# Fitting two helices to a transposase domain

A glycine, the one residue with no side chain, sat partway along a target helix otherwise rich in leucine, isoleucine and phenylalanine. That helix ran through the binding site on a transposase IS4-like domain-containing protein from Capnocytophaga. Everything here is computational: predictions, not experiments, supplied both the structures and the outcomes.

Target sequence: MSCVQLDGSHTRCRQKGESAGYQARKKAVTTNSIFLCDNKGQMIAMGSPKAGNHNDLYEMEEVLKEILAFLEEAGIEYKGLFLNADAGFDSKSLRDFLESKEIIANIKPNPRNGEQPDVYFDEELYKNRFKIEQANGWLYGYKGLIMRYEYLDVTWIGMLLLGFISKFLKKV

Starting design: SFVEEALSYLSQLASYASQMFETRARLIFVIRYIGDEAEIERLLAIADSIRREMNRISPKLYKLLENN

In silico complex, binder last:
């Protein structure tokens, strides 16, 4: 049925501004931007960005509450939706939050959390996530989004939303 | 109609995008050359209001396009 993708993207920052933090794996100061998109790779909504020195779970319930509020205002029903997310989002707290919203979590189990035999995971549903990521060219097509030049979060979010608008224009 | 409604949402988003670039330019100018903290706070509030409106409209356009 309807399935959505929760995705976090670390973008290298030109300078240390708001929501910017050193990410050792990237060896750079980054901002982690959180997006919700559909099975066709269309971005639906985004939440407040987080500094790159935090893991993907940092304040994720608050980010999802922001996203879900935008969906509610638009009249988009999310109850019964499947939500795909990679292993970085594997936590009992996030699964419980999604369950409380009647969203079916399809989060890839993180090997670092040990074996979780009772946790729901549909690998075939999850594979569609990779096809959508490959088709989502808006991130790769916008050089202003490859690196964060914005010192302020509000203007960075503005640049990301311009990317959404540009993608919508191609569909109209 | 569908076309009229879609164009209305796109027009609103384009207007807010223009306002955001203008506000961004004014923020850069005030921060760099003036340093008036009250004016900076005022412009940040305007930018945040624009950001929130763009976030509010974008999912509505998504729903319209998915229904048609």
């Amino acid at each position: 049925m309807s399935c959505v993708q929760l995705d976090g993207s670390h973008t290298r920052c030109r300078q240390k501004g708001e929501s910017a933090g050193y990410q050792a794996r990237k060896k750079a100061v980054t901002t982690n931007s959180i997006f919700l998109c559909d099975n066709k790779g269309q971005m639906i909504a985004m939440g407040s960005p987080k500094a790159g020195n935090h893991n993907d779970l940092y304040e994720m319930e608050e980010v999802l509450k922001e996203i879900l509020a935008f969906l509610e205002e638009a009249g988009i029903e999310y109850k019964g939706l499947f939500l795909n997310a990679d292993a970085g989002f594997d936590s009992k707290s996030l699964r419980d939050f999604l369950e409380s919203k009647e969203i079916i979590a399809n989060i890839k189990p993180n090997p670092r959390n040990g074996e979780q035999p009772d946790v729901y995971f549909d690998e075939e549903l999850y594979k569609n996530r990779f096809k959508i990521e490959q088709a989502n060219g808006w991130l790769y097509g916008y050089k202003g989004l490859i690196m964060r030049y914005e010192y302020l979060d509000v203007t960075w979010i503005g640049m990301l939303l311009l990317g959404f608008i540009s993608k919508f224009l191609k569909k109209v | 109609s569908f076309v009229e409604e879609a164009l209305s949402y796109l027009s609103q988003l384009a207007s807010y995008a223009s306002q955001m670039f203008e506000t961004r330019a004014r923020l850069i100018f005030v921060i760099r050359y003036i340093g008036d903290e009250a004016e900076i706070e005022r412009l940040l509030a305007i930018a945040d209001s624009i950001r929130r409106e763009m976030n509010r409209i974008s999912p509505k356009l998504y729903k319209l396009l998915e229904n048609n």

The design was a 68-residue minibinder that met the target with two helices. At each step, a script mutated the incumbent, meaning the best design so far, and the variant was compared with it.

## 1. S58T

The binder's S58, on helix 2, only grazed the target's I44 and F168. For the S58T variant, predicted affinity stayed about level with the incumbent's. Threonine rested against the target's M43 and F168, but one extra methyl group was apparently too little to matter. The starting design stayed in place.

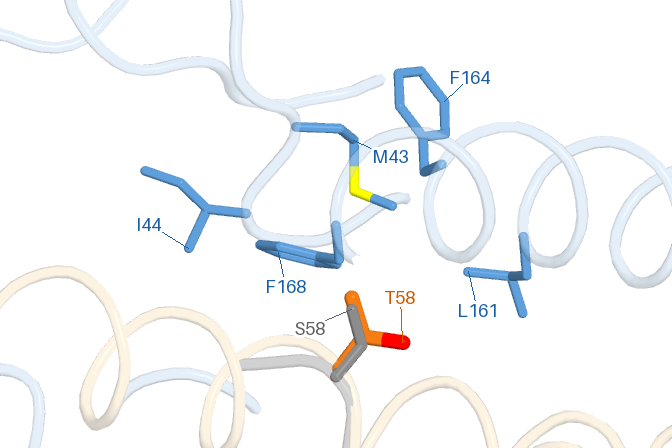
S58T beside target M43, I44 and F168, with the old side chain gray, the new one orange and the target's residues blue. Dashes in these pictures mark polar contacts in a single prediction; only those that persist from model to model count as bonds in the text.

## 2. P59W

Next along helix 2, P59 sat loosely among the target's I44, A45, F70, A74 and I76. Under P59W, the modelled interaction was disfavoured, and the mutation was dropped. The variant could not be placed reliably on the target. Tryptophan may have been too large for this mostly hydrophobic hollow.

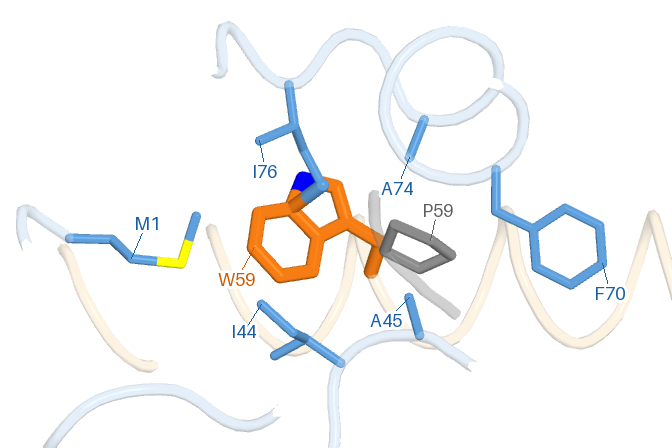
P59W with target I44, A45, F70, A74 and I76.

## 3. K63E/E66Y

The binder's K63 lay against the target's G75 and I76 and hydrogen-bonded to the G75 backbone, while its E66 sat near the like-charged target D38. The predicted outcome of K63E/E66Y was a loss of binding, so neither mutation was kept. No dependable pose emerged. Glutamate cannot donate a hydrogen bond as lysine does, which may have contributed, but the two changes were not tested separately.

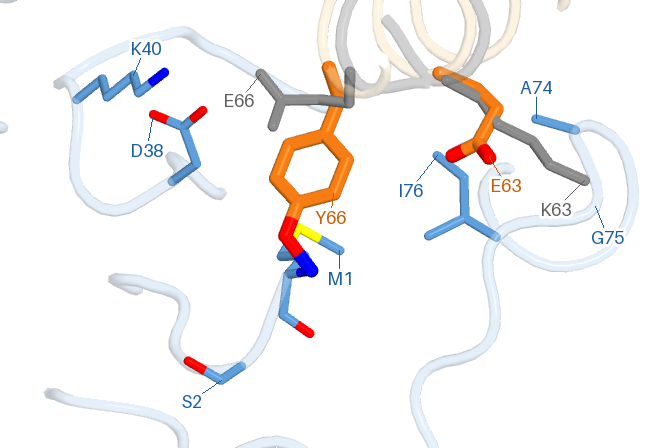
K63E/E66Y with target D38, K40, G75 and I76.

## 4. R56H

On helix 2, R56 formed a salt bridge with the target's E73. Our model estimated that R56H left binding about the same. Histidine hydrogen-bonded to E73 and also touched target F70, which perhaps made up for the salt bridge. The incumbent kept its arginine.

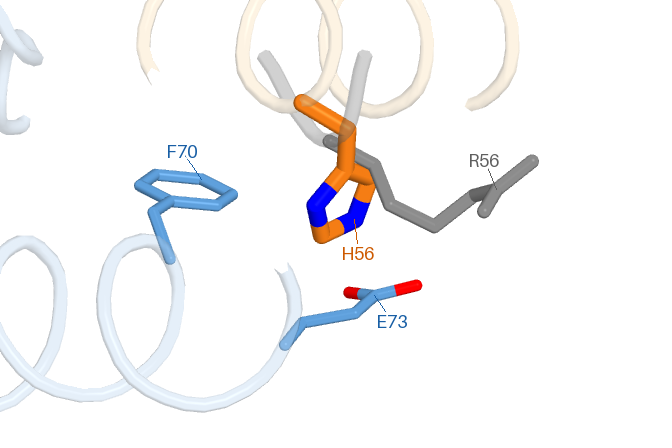
R56H with target F70 and E73.

## 5. P59V

This step returned to the binder's P59 and its faint contacts around target I44, F70 and A74. For P59V, predicted affinity rose, and the variant became the incumbent. Valine settled against the target's I44, F70, L71 and A74, and binder N55 gained a hydrogen bond to the backbone of target M46. A compact branched side chain probably filled a space that could not take tryptophan. Removing proline may also have eased the helix.

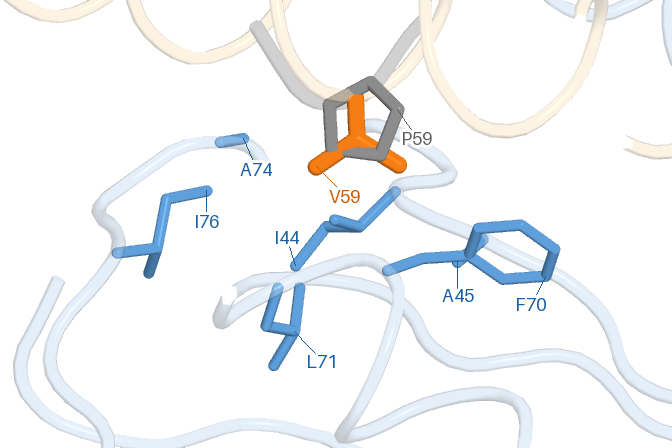
P59V with target I44, F70, L71 and A74.

## 6. D48F/Y62R

Both positions were on helix 2. D48 just brushed the target's V154, whereas Y62 hydrogen-bonded to target D38 and touched M1, Q42, I44, I76 and F168. Under D48F/Y62R, the computed interaction was strongly disfavoured, and the pair was discarded. The binding pose became uncertain. Losing such a well-connected ring seems the likelier cause, though D48F could have shared the blame.

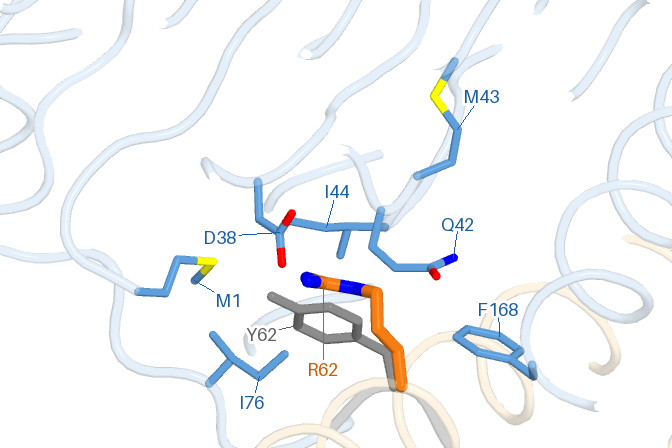
Y62R laid onto the earlier design's pose, with target D38, Q42, I44, I76 and F168.

## 7. L65F

Near the end of helix 2, L65 leaned on the target's F168 and K171. The predicted outcome of L65F was no real change in binding, so leucine stayed. Phenylalanine reached the same two residues, while contacts elsewhere were both gained and lost. The larger ring seemed to find nothing extra to hold.

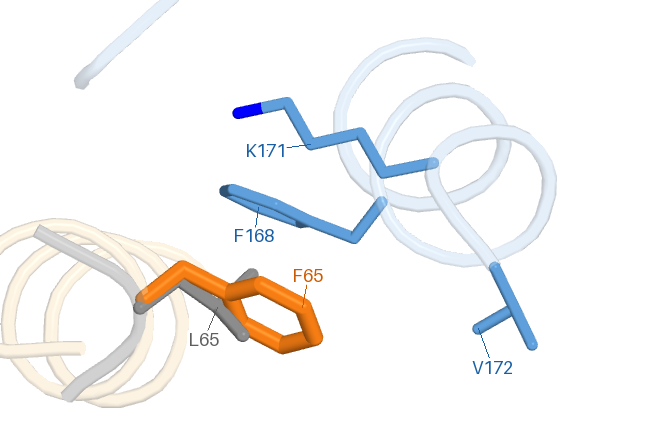
L65F with target F168, K171 and V172.

## 8. M20F/N55S

M20, on helix 1, touched the target's T155. N55, on helix 2, lay against target F70 and L161 and hydrogen-bonded to the M46 backbone. Our model estimated that M20F/N55S greatly boosted binding, and both mutations entered the incumbent.

F20 spread across the target's T155, G158, M159 and L162. S55 kept the F70 and L161 contacts without the hydrogen bond. A glycine leaves a dip in a helix surface, and a flat ring lying over G158 is a plausible source of the gain, although neither mutation was tried alone.

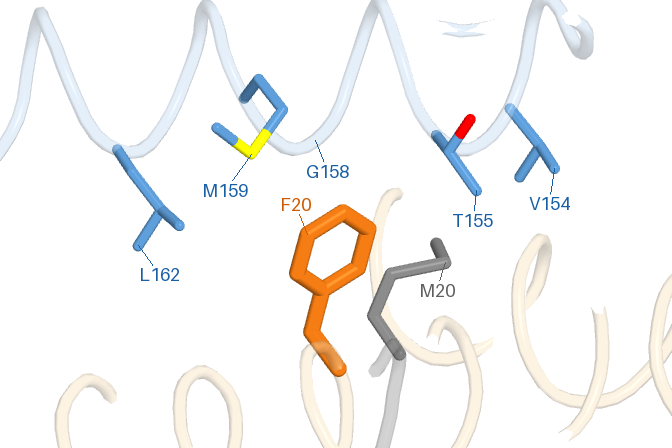
M20F with target T155, G158, M159 and L162.

## 9. M54T

From helix 2, the binder's M54 reached the target's G158, L161 and L162. For M54T, predicted affinity fell sharply, and methionine was retained. The model could not settle on a placement for the variant. Short, polar threonine probably could not span the gap to this hydrophobic patch.

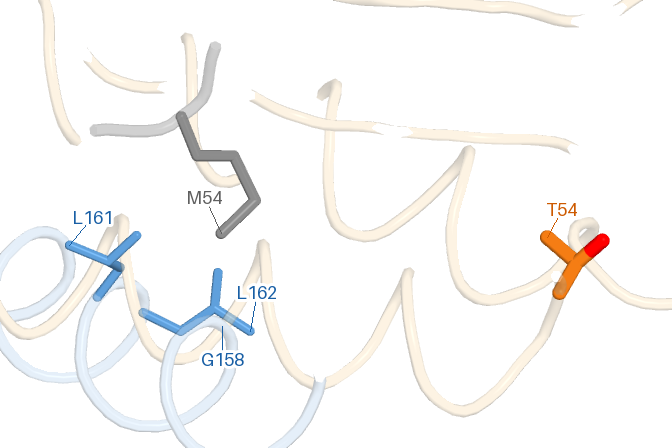
M54T laid onto the earlier design's pose, with target G158, L161 and L162.

## 10. R56Y

The binder's R56 was still paired with the target's E73. Under R56Y, the modelled interaction was disfavoured, leaving the incumbent unchanged. Tyrosine touched E73 with neither a salt bridge nor a hydrogen bond, and binder M54 lost target G158 and L161. Since histidine had been tolerated, a polar bond to E73 may have counted for more than a full positive charge.

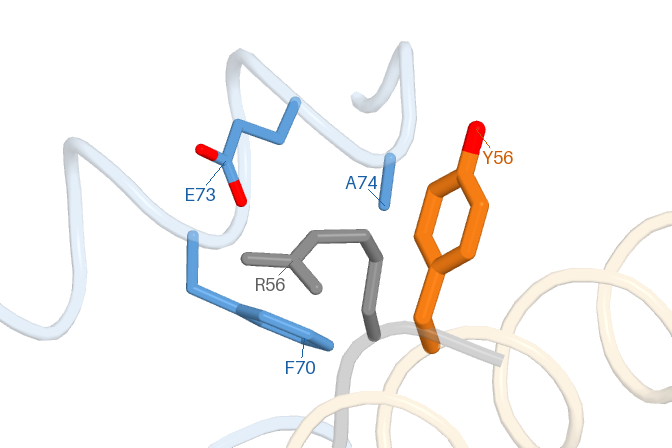
R56Y with target F70, E73 and A74.

## 11. I31A

On helix 1, I31 made only glancing contact with the target's L152. The predicted outcome of I31A was a loss of binding, and it was set aside. Alanine made no lasting contact, and binder M54 slipped away from target G158. So faint an original contact hardly explains the result; isoleucine may also have braced the binder's own fold.

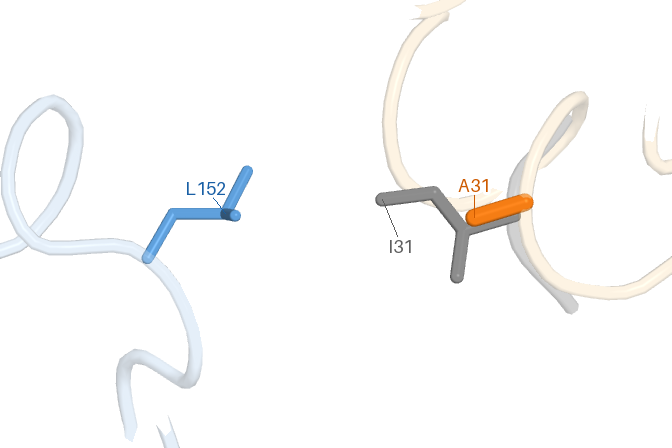
I31A with target L152.

## 12. F20W

The binder's F20 covered the target's T155, G158, M159 and L162. Our model estimated that F20W greatly diminished binding, so phenylalanine remained. Tryptophan touched the same four residues, but binder F21 lost target M159 and binder M54 lost G158. The larger ring may have propped its neighbours away from the surface.

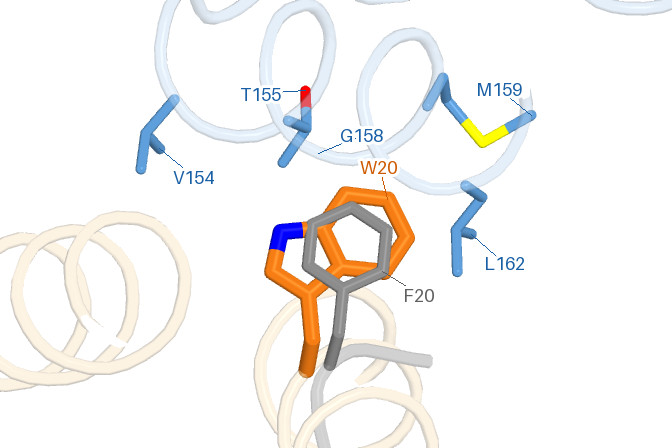
F20W with target T155, G158, M159 and L162.

## 13. R24K

One turn further along helix 1, R24 formed a salt bridge with the target's E150 and rested on T155. For R24K, predicted affinity dropped steeply, and the mutation was rejected. No trustworthy pose was found, even though lysine kept the positive charge. Arginine's longer reach and flat, hydrogen-bonding tip were probably important.

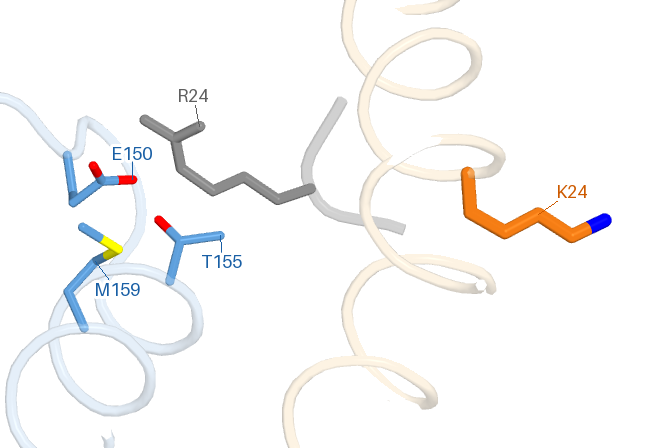
R24K laid onto the earlier design's pose, with target E150, T155 and M159.

## 14. R24E

Here the same arginine, the partner of target E150, became an acid. Under R24E, the computed interaction was strongly disfavoured, and R24 stayed. The variant's placement was again unresolved. Glutamate would be expected to repel E150, but given the lysine result, losing arginine's shape may have been enough.

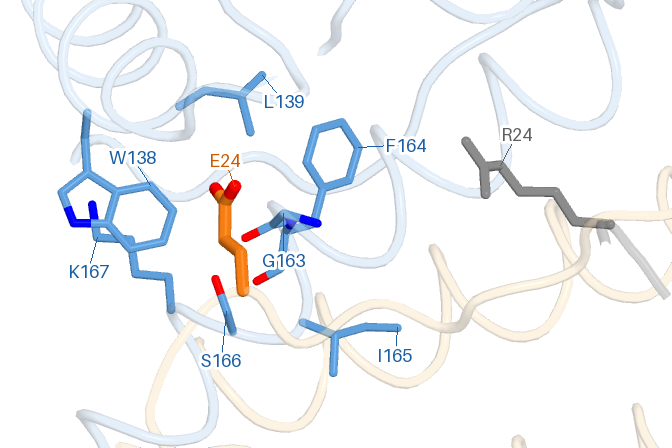
R24E laid onto the earlier design's pose, with target W138, L139, F164, I165 and K167.

## 15. F20N

The binder's F20, lying over target G158 and L162, was exchanged for a small amide. The predicted outcome of F20N was a large loss of binding, and it went no further. The model offered no reliable complex. Asparagine would probably leave the dip unfilled and put a polar group against a greasy surface.

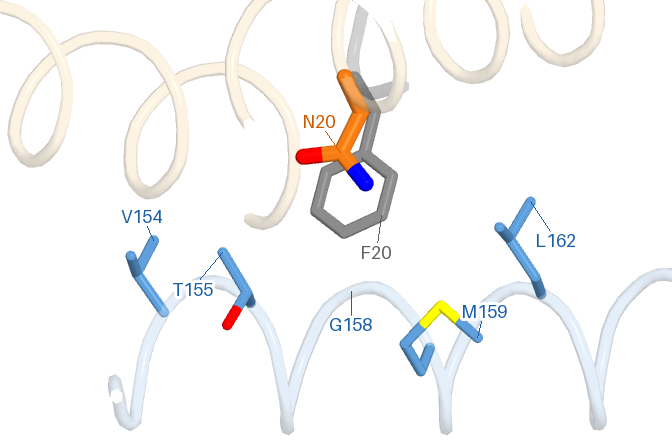
F20N laid onto the earlier design's pose, with target T155, G158, M159 and L162.

## 16. S58W

In the incumbent, S58 only skimmed the target's I165 and F168. Our model estimated that S58W boosted binding, and this variant took over as incumbent. Tryptophan contacted the target's Q42, F164, I165 and F168 and hydrogen-bonded to the I44 backbone, while a few contacts elsewhere were lost. There was apparently room here that neither serine nor threonine could fill, with a backbone partner for the ring's NH.

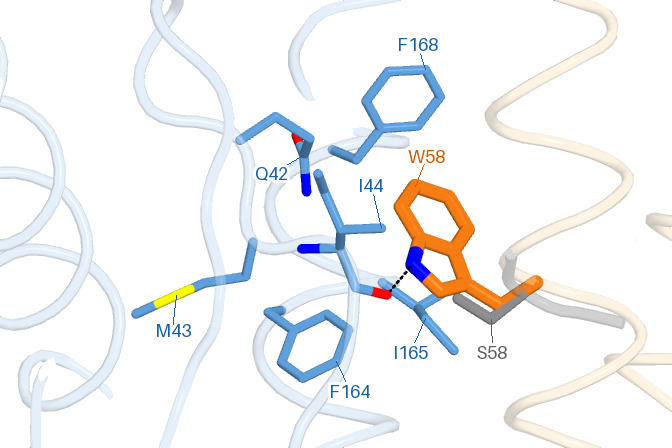
S58W with target Q42, I44, F164, I165 and F168.

## 17. A47S/Y62H

On helix 2, A47 sat against the target's V154, and Y62 hydrogen-bonded to target D38 while also touching Q42, I44 and I76. For A47S/Y62H, predicted affinity fell, and neither mutation was carried forward. Serine still met V154. Histidine kept D38 and I44 but lost Q42 and I76, and binder W58 lost target F164. Either the smaller ring or a hydroxyl beside valine could have been responsible.

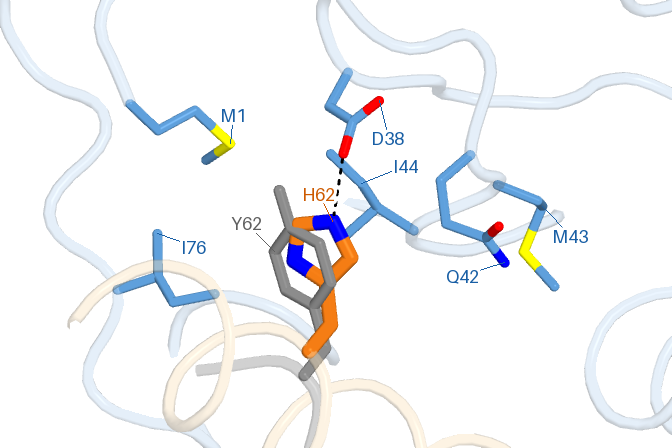
Y62H with target D38, Q42, I44 and I76.

## 18. S55T

The binder's S55 touched the target's F70 and L161. Under S55T, the modelled interaction was essentially unaffected, so serine stayed. Threonine held on to F70 but not L161, and a few other contacts lapsed at no clear cost. The position seemed to accept either small alcohol.

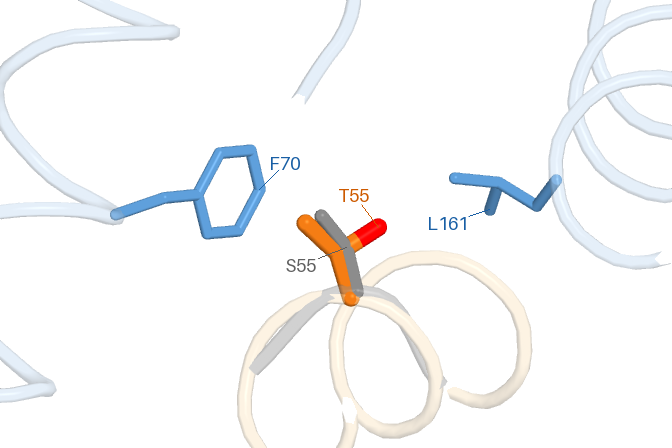
S55T with target F70 and L161.

## 19. F20I

The binder's F20 still spanned the target's T155, G158, M159 and L162. The predicted outcome of F20I was a large loss of binding, and the incumbent stood. Isoleucine only brushed target V154 and T155, while binder I31 and L44 both lost target L152. Together with tryptophan and asparagine, this suggested that the site needed phenylalanine's size and flatness as well as its hydrophobicity.

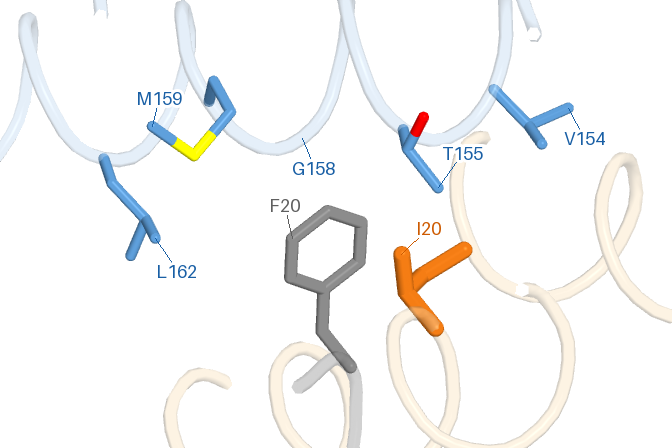
F20I with target V154, T155, G158, M159 and L162.

## The final design

The best design carried M20F/N55S/S58W/P59V. Its interface was modelled with confidence, and it was predicted to bind far better than the starting design.

Final sequence: SFVEEALSYLSQLASYASQFFETRARLIFVIRYIGDEAEIERLLAIADSIRREMSRIWVKLYKLLENN

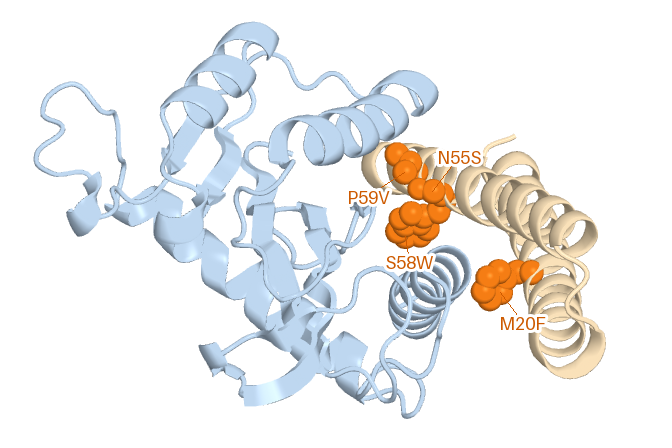
The whole final complex, with the target pale blue, the binder pale orange and the side chains that differ from the start as orange spheres.

## What the target wants

The predictions favoured hydrophobic side chains sized to each space. On helix 1, that meant phenylalanine at binder position 20, over target G158; tryptophan, isoleucine and asparagine all fared far worse. On helix 2, they favoured methionine over threonine at 54, against target L161 and L162, and tryptophan at 58, beside target F164, I165 and F168. Binder position 59, facing target F70 and A74, suited valine but not tryptophan.

Among polar contacts, the clearest predicted need was arginine at binder position 24, opposite target E150, where even lysine would not serve. Position 56 took arginine or histidine, each bonding to target E73, while tyrosine was one to avoid. The binder's Y62 and K63 looked worth keeping, though they were only changed alongside other residues, and trimming I31 to alanine was disfavoured. There was more freedom at 55, with serine or threonine, and at 65, with leucine or phenylalanine.